# A minibinder against a putative diguanylate cyclase

The target was a putative sensory box-containing diguanylate cyclase from Gammaproteobacteria.

Target sequence: MNHSKELLQSPLFQSVAGLAFESVMVTDVTDNHKNSVIIYVNQAFTDLTGYSADDVLGKTPGLLQGPETDKAETDRLSDDLKNNRTFHGSTINYRKDGTPFNIEWKVSPVMDGAKVTHYVAVQRAVG

Starting binder sequence: SVLVAILIILFDEFFDEAARRRGLSPRRRRKIERARERFLRIKREAEAGGDSEEIEDELEELPMQLLSD

Structure prediction before any mutation:
Amino acid sequence: MNHSKELLQSPLFQSVAGLAFESVMVTDVTDNHKNSVIIYVNQAFTDLTGYSADDVLGKTPGLLQGPETDKAETDRLSDDLKNNRTFHGSTINYRKDGTPFNIEWKVSPVMDGAKVTHYVAVQRAVG
Amino acid sequence: SVLVAILIILFDEFFDEAARRRGLSPRRRRKIERARERFLRIKREAEAGGDSEEIEDELEELPMQLLSD
């Protein structure tokens, strides 16, 4: 939606997301959460994954997954998001060059009343 | 507001990660702790139904406090 994109272009949002230590990704919301599309990523996301914003905007976060991605974790994420809960877990994601890396990540639903409007995903590499 | 909700999530994560980090100078840690105290007051005000424009104005001060040296 144009309003959700305008909100993410505000100088205040950009400043806060830009100072983050961790990768930040914001998506819109669809009825099937795995179809929610990426509408913002910060520089830490690009540093971590090798993907530019242009590479990922409009795509789903599943683009980071691959053969070693833990299905049990992604199933638990789906359950948490269906129930408007914050998810916290770890998995293997893949950089643009195909290199796997271990991450810890949280996905938080953004609520406007009873309605989820966005998901905010924060991730960091772990050993 | 939606913007306030997103900002609170981001600040929560920023302060959680800052607490885990090693190698921050004592001076830098003190600045971050003062900003966290201020953030927690703002967060409680937002949870209590505070005015969104006032909450945004208060949140706007935190990046400057965190980035100033």

Every structure and every effect on binding here came from computation, not from experiment.

## The hydrophobic face of helix 1

The first variant made the changes L3->F/I9->W in helix 1 of the binder, where L3 had rested on target L7, and I9 on target strand residues S108 and V120. Relative to the running best, the starting design, the pair weakened the predicted association and was dropped. F3 added target F13, while W9 hydrogen-bonded to target S108 and reached A121 and V122. However, binder L10 lost target A17, and binder D16 lost its salt bridge to target K106. Perhaps the larger rings nudged the helix out of place.

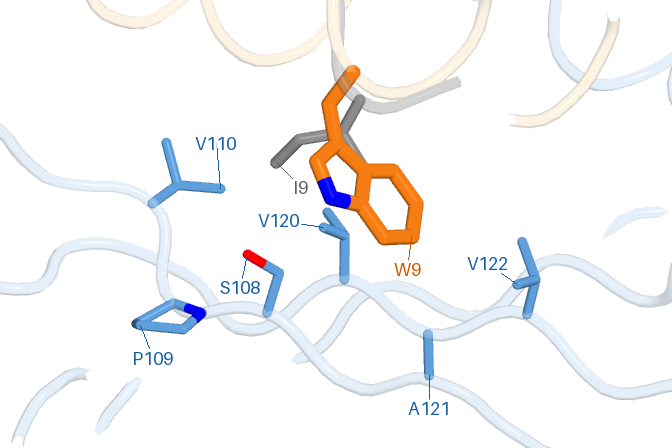
The I9->W change, with the old side chain in gray, the new one in orange, and target residues including S108, V120, A121 and V122 in blue. In every panel, a dashed line is a polar contact in that particular model; some don't hold up in repeat predictions, and the text doesn't count them.

Next came I6->V/R20->P. Binder I6 had nestled among target F13, V110, H118 and V120, while binder R20 formed a salt bridge with target E22, close to the like-charged target R124. The modelled interaction was undisturbed, and the starting design stayed. V6 traded target H118 for L7, and P20 made no lasting contact. Apparently a smaller hydrophobic residue could serve at position 6, and the salt bridge could be spared.

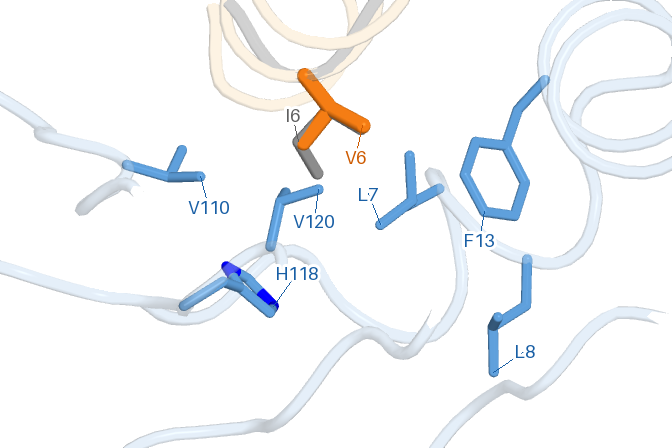
The I6->V change among target L7, F13, V110, H118 and V120.

I6->M then put a longer, unbranched side chain into that same cluster around target F13 and V110. This seemed not to matter for predicted binding and was not kept. M6 reached target L7 and L8 but let go of V120, plausibly an even exchange of hydrophobic surface.

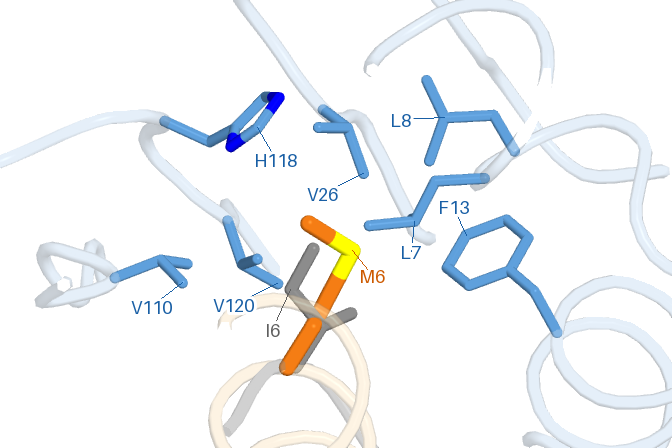
The I6->M change with target L7, L8, F13, V110, H118 and V120.

A turn further along the helix, L10->F replaced a leucine seated against target F13, V16, A17 and V24. With this change, the design was predicted to rank far below the running best as a binder. F10 held on to target V16 and V24 but lost F13 and A17. So a bigger side chain touched less of the hollow, which suggested that a flat, rigid ring did not match its shape.

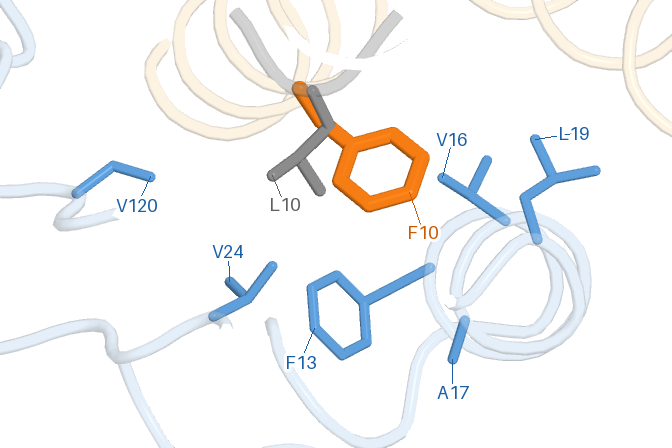
The L10->F change facing target F13, V16, A17 and V24.

The variant L3->F/L10->F replaced both the leucine on target L7 and the leucine in that hollow. With the pair in place, the target was expected to be engaged far worse than by the running best. No reliable bound arrangement emerged, so there were no contacts to interpret. F10 could have been enough to cause this, given its effect alone.

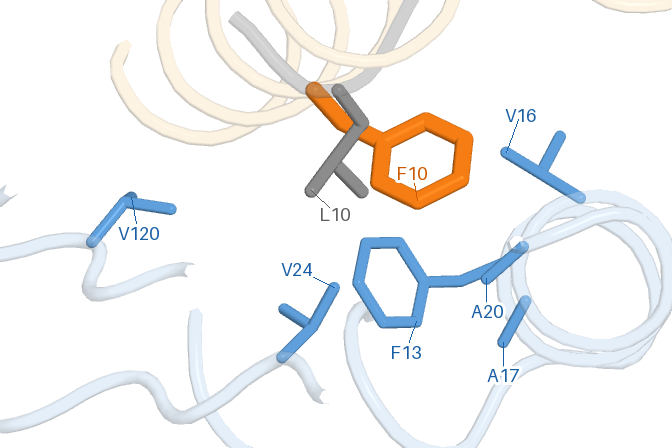
The L10->F change of this pair, with target F13, V16, A17, A20 and V24.

L3->A shortened the binder side chain lying against target L7 to a methyl group. Following this change, the complex showed impaired binding in the prediction, so leucine stayed. A3 still touched target L7, but binder V2 no longer did; binder L7 also left target V16, and the binder's D16 salt bridge went. Leucine's bulk may have helped set how this end of the helix lay on the target.

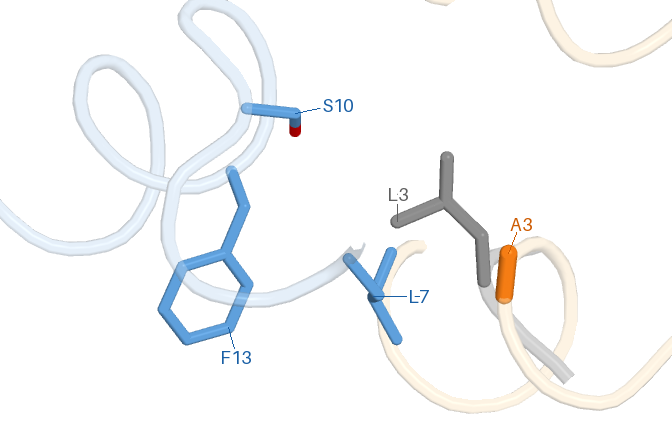
The L3->A change beside target L7, S10 and F13.

## The loop and the helices together

In the loop after helix 1, R21->E reversed the charge of a binder residue that had leaned on target F21. Relative to the running best, this weakened the computed association and was set aside. E21 found no stable partner. Arginine can lay its long chain and flat, positive tip against an aromatic ring, and the shorter, negative glutamate probably could not stand in.

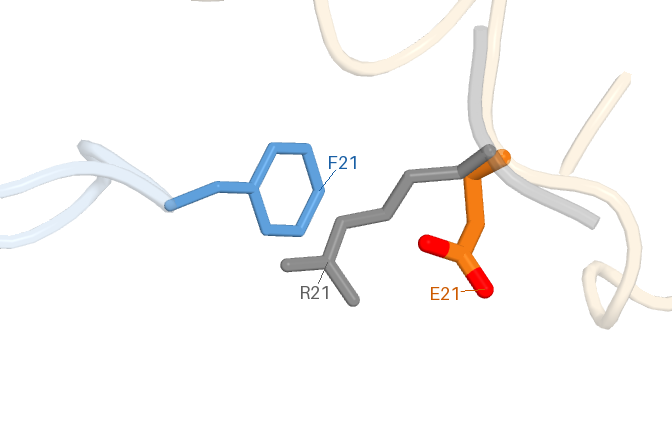
The R21->E change next to target F21.

I6->F/E60->W introduced aromatic rings on separate helices. Binder I6 had occupied the cluster around target F13 and V110, and binder E60, on helix 3, had lain against target L12. Due to these changes, the predicted interaction was undermined. Yet F6 kept the old partners and added target L7, L8 and V26, while W60 added target P11. The contacts did not explain the decline, and neither ring could be singled out.

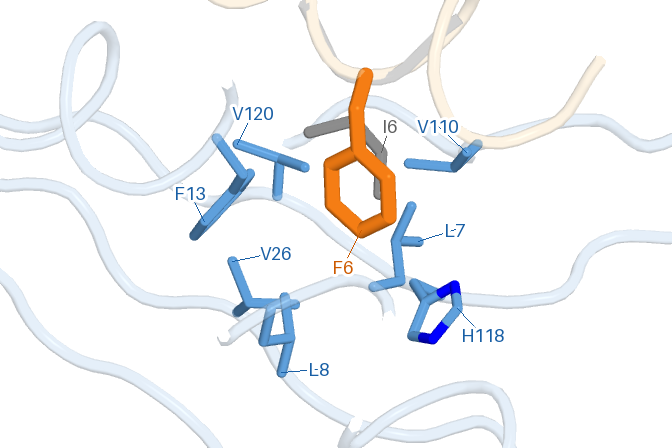
The I6->F change surrounded by target L7, L8, F13, V26, V110, H118 and V120.

Then came L10->Y/P63->D, altering the binder leucine between target F13, V16, A17 and V24, and the helix 3 proline on target L19. The pair seemed to hurt predicted binding badly, and the binder could not be placed on the target with any certainty. Tyrosine may have shared phenylalanine's poor fit at position 10, with a hydroxyl to bury as well, although the new charge at 63 could also have contributed.

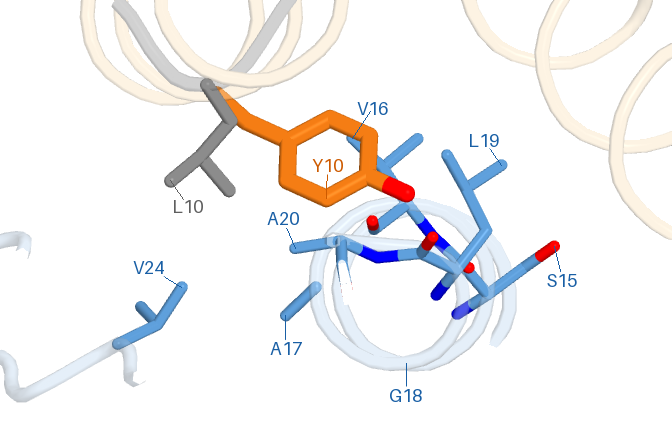
The L10->Y change, with the variant laid onto the earlier design's pose, near target V16, A17, L19 and V24.

In L3->F/E56->D, the binder leucine on target L7 became aromatic, and a helix 3 glutamate that only grazed target L12 was shortened. This design was predicted to fall far below the running best, still the starting design. F3 spread over target L7, L12 and F13, while D56 remained marginal. As in the first variant, binder V2 lost target L7 and binder D16 lost target K106. Every variant containing F3 had fared poorly, which cast suspicion on the ring, though it was never tried alone.

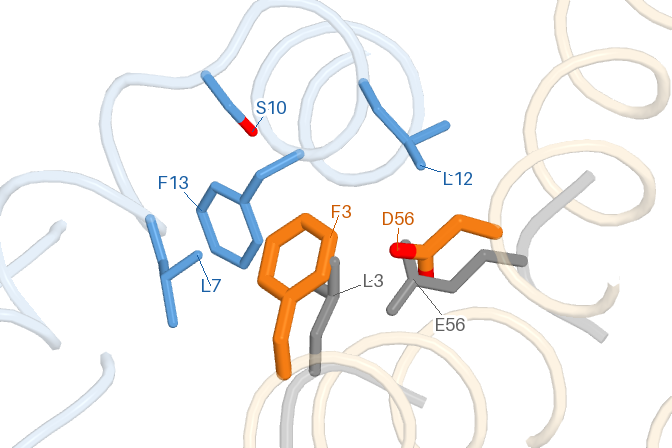
The L3->F/E56->D changes with target L7, S10, L12 and F13.

L3->M/E60->R changed the binder residues resting on target L7 and L12, respectively. With both in place, the target was engaged about as well in the model as by the running best, and neither was adopted. M3 touched target L7 and F13, and R60 stayed on target L12. Flexible methionine seemed a fair substitute for leucine, and position 60 appeared to accept either charge.

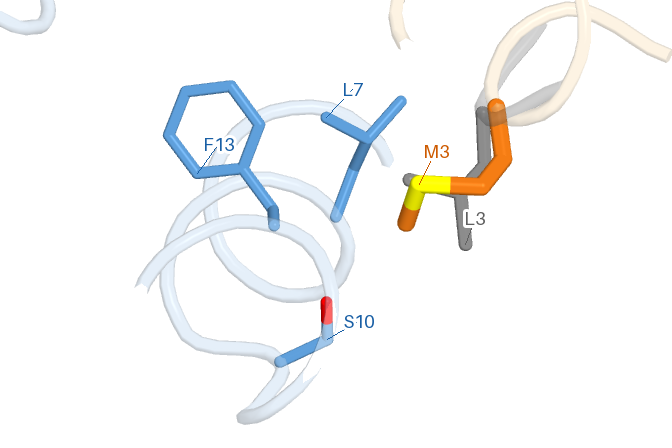
The L3->M change near target L7, S10 and F13.

## The ends of helix 1 and the flank of helix 3

R20->W removed the binder arginine that paired with target E22 and sat near target R124. Relative to the running best, it did not appreciably alter the predicted association, and arginine stayed. W20 settled on nothing in the target. As with proline here, losing an attraction may have been offset by losing a repulsion.

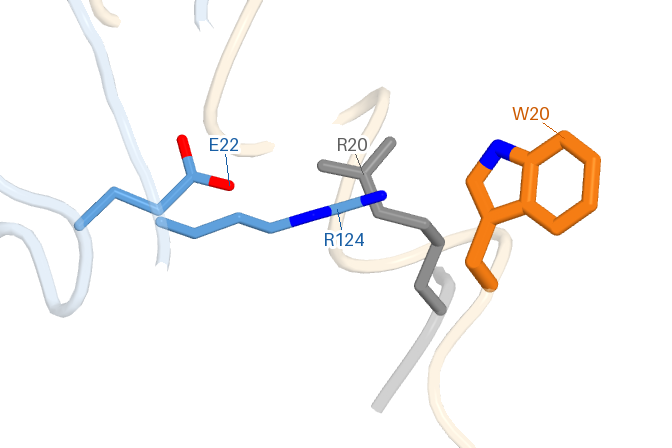
The R20->W change with target E22 and R124.

V2->P/P63->A added one proline and removed another. Binder V2 had touched target L7 and D112, and binder P63 had touched target L19. The computed interaction was undisturbed, so the running best stood. P2 kept valine's partners, and A63 merely brushed target V16 and L19. Proline is often tolerated in a helix's first turn, and the original contact at 63 probably contributed little.

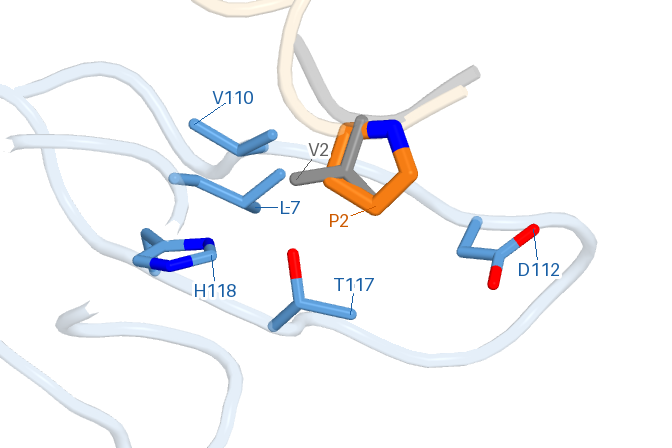
The V2->P change beside target L7, V110, D112 and H118.

I6->Q/E56->Y put an amide into the cluster around target F13 and V120, and a tyrosine where glutamate had skimmed target L12. The pair seemed to hurt modelled binding and was discarded. Q6 hydrogen-bonded to target H118 and Y56 to target S10, but position 6 lost target F13 and V120. The new hydrogen bonds may not have repaid the cost of placing a polar group among hydrophobic ones.

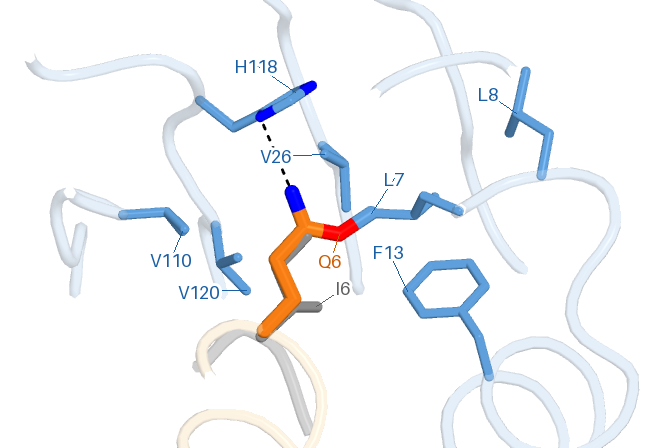
The I6->Q change among target L7, F13, V110, H118 and V120.

Next was E17->K/L59->F. Binder E17 had lain against target F21 and the like-charged E22 while bridging to target R124; binder L59 hardly reached target L12. The variant was predicted to rank alongside the running best and was not retained. K17 formed a salt bridge with target E22 instead, and F59 remained peripheral. With opposite charges side by side, this edge of the target apparently offered a partner for either sign.

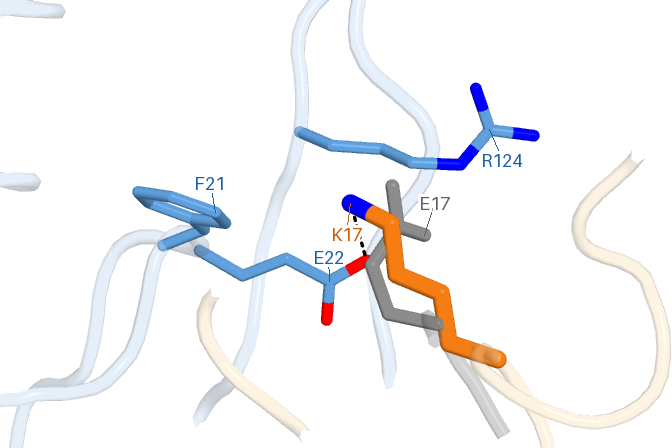
The E17->K change facing target F21, E22 and R124.

## Around target L12, L19 and K106

F14->Y/E60->A added a hydroxyl to the binder ring lying on target L19 and F21, and trimmed the glutamate on target L12. With these in place, the target was predicted to be engaged better, and this variant became the running best. Both residues kept their partners, and binder D16 lost its bridge to target K106, so the contacts did not explain the gain. Tyrosine may have suited a partly exposed site, or alanine a neighbouring leucine; neither was tested separately.

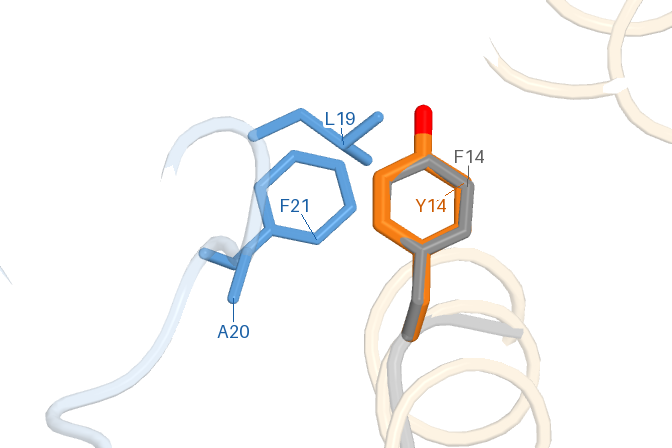
The F14->Y change against target L19, A20 and F21.

On that new background, E13->N replaced a binder glutamate that touched target V122 and formed a salt bridge with target K106, near the negative target E22. Following the change, the complex showed essentially unchanged predicted binding, and glutamate stayed. N13 retained only target V122. Once again, an attraction and a repulsion may have disappeared together.

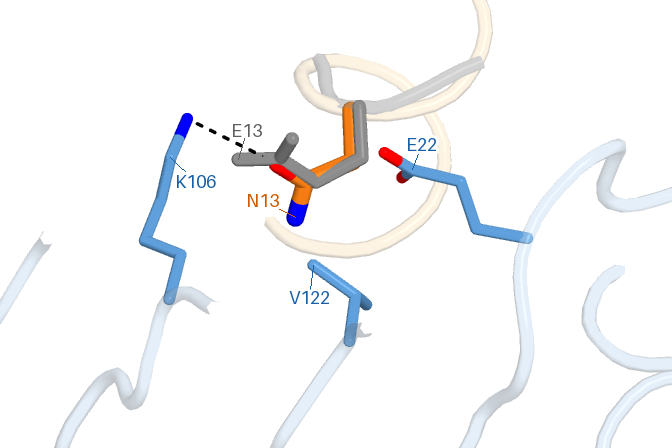
The E13->N change with target E22, K106 and V122.

P63->N, also made with Y14 and A60 present, replaced the helix 3 proline resting on target L19. Relative to the running best, it strengthened the predicted association and was kept. N63 lay against target L12 and V16 and hydrogen-bonded to target S15. Removing proline may have eased the helix, but alanine here, paired with V2->P, had brought no gain, so asparagine's own contacts seemed the likelier reason.

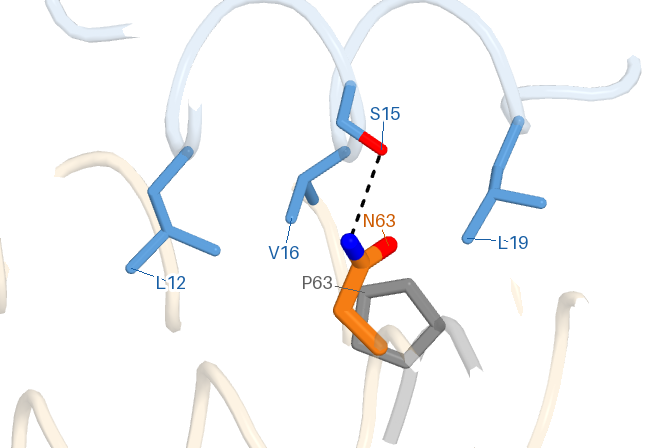
The P63->N change near target L12, S15, V16 and L19.

## The whole interface

The best design overall carried F14->Y/E60->A/P63->N and was predicted to bind far better than the start. In its confidently modelled interface, binder A18 also met target F21, and binder L66 and L67 covered target L19.

Final binder sequence: SVLVAILIILFDEYFDEAARRRGLSPRRRRKIERARERFLRIKREAEAGGDSEEIEDELAELNMQLLSD

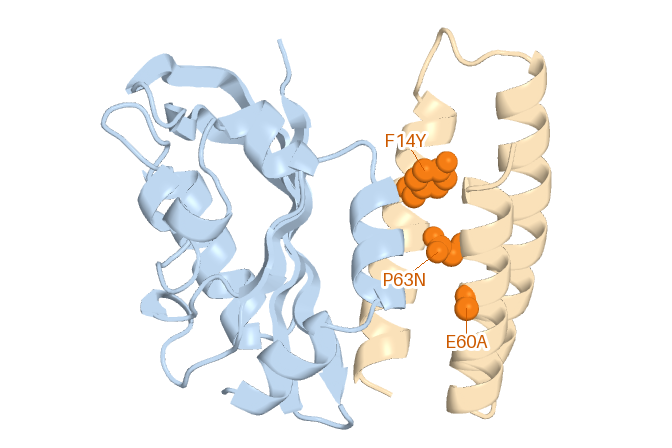
The whole final complex, with the target in pale blue, the binder in pale orange, and side chains differing from the start as orange spheres.

So what did this target want from a binder? The predictions favored a hydrophobic face on helix 1, built from binder positions 3, 6, 7, 9, 10 and 11. They favored leucine at 10, leucine or methionine at 3, and isoleucine, valine or methionine at 6. Further along, they favored an aromatic ring at 14 and arginine at 21 against target F21, with tyrosine at 14 and alanine at 60 supported only as a pair. On helix 3, they favored asparagine at 63, within hydrogen-bonding reach of target S15. The charged binder positions 13, 17 and 20 were forgiving.

Above all, the predictions argued against an aromatic ring at binder position 10. They also disfavored alanine at 3 and glutamate at 21 and, on the weaker evidence of paired changes, phenylalanine at 3 or 6, tryptophan at 9 and glutamine at 6. Larger side chains often added contacts while predicted binding fell, so fitting the target's shape appeared to matter more than touching more of it.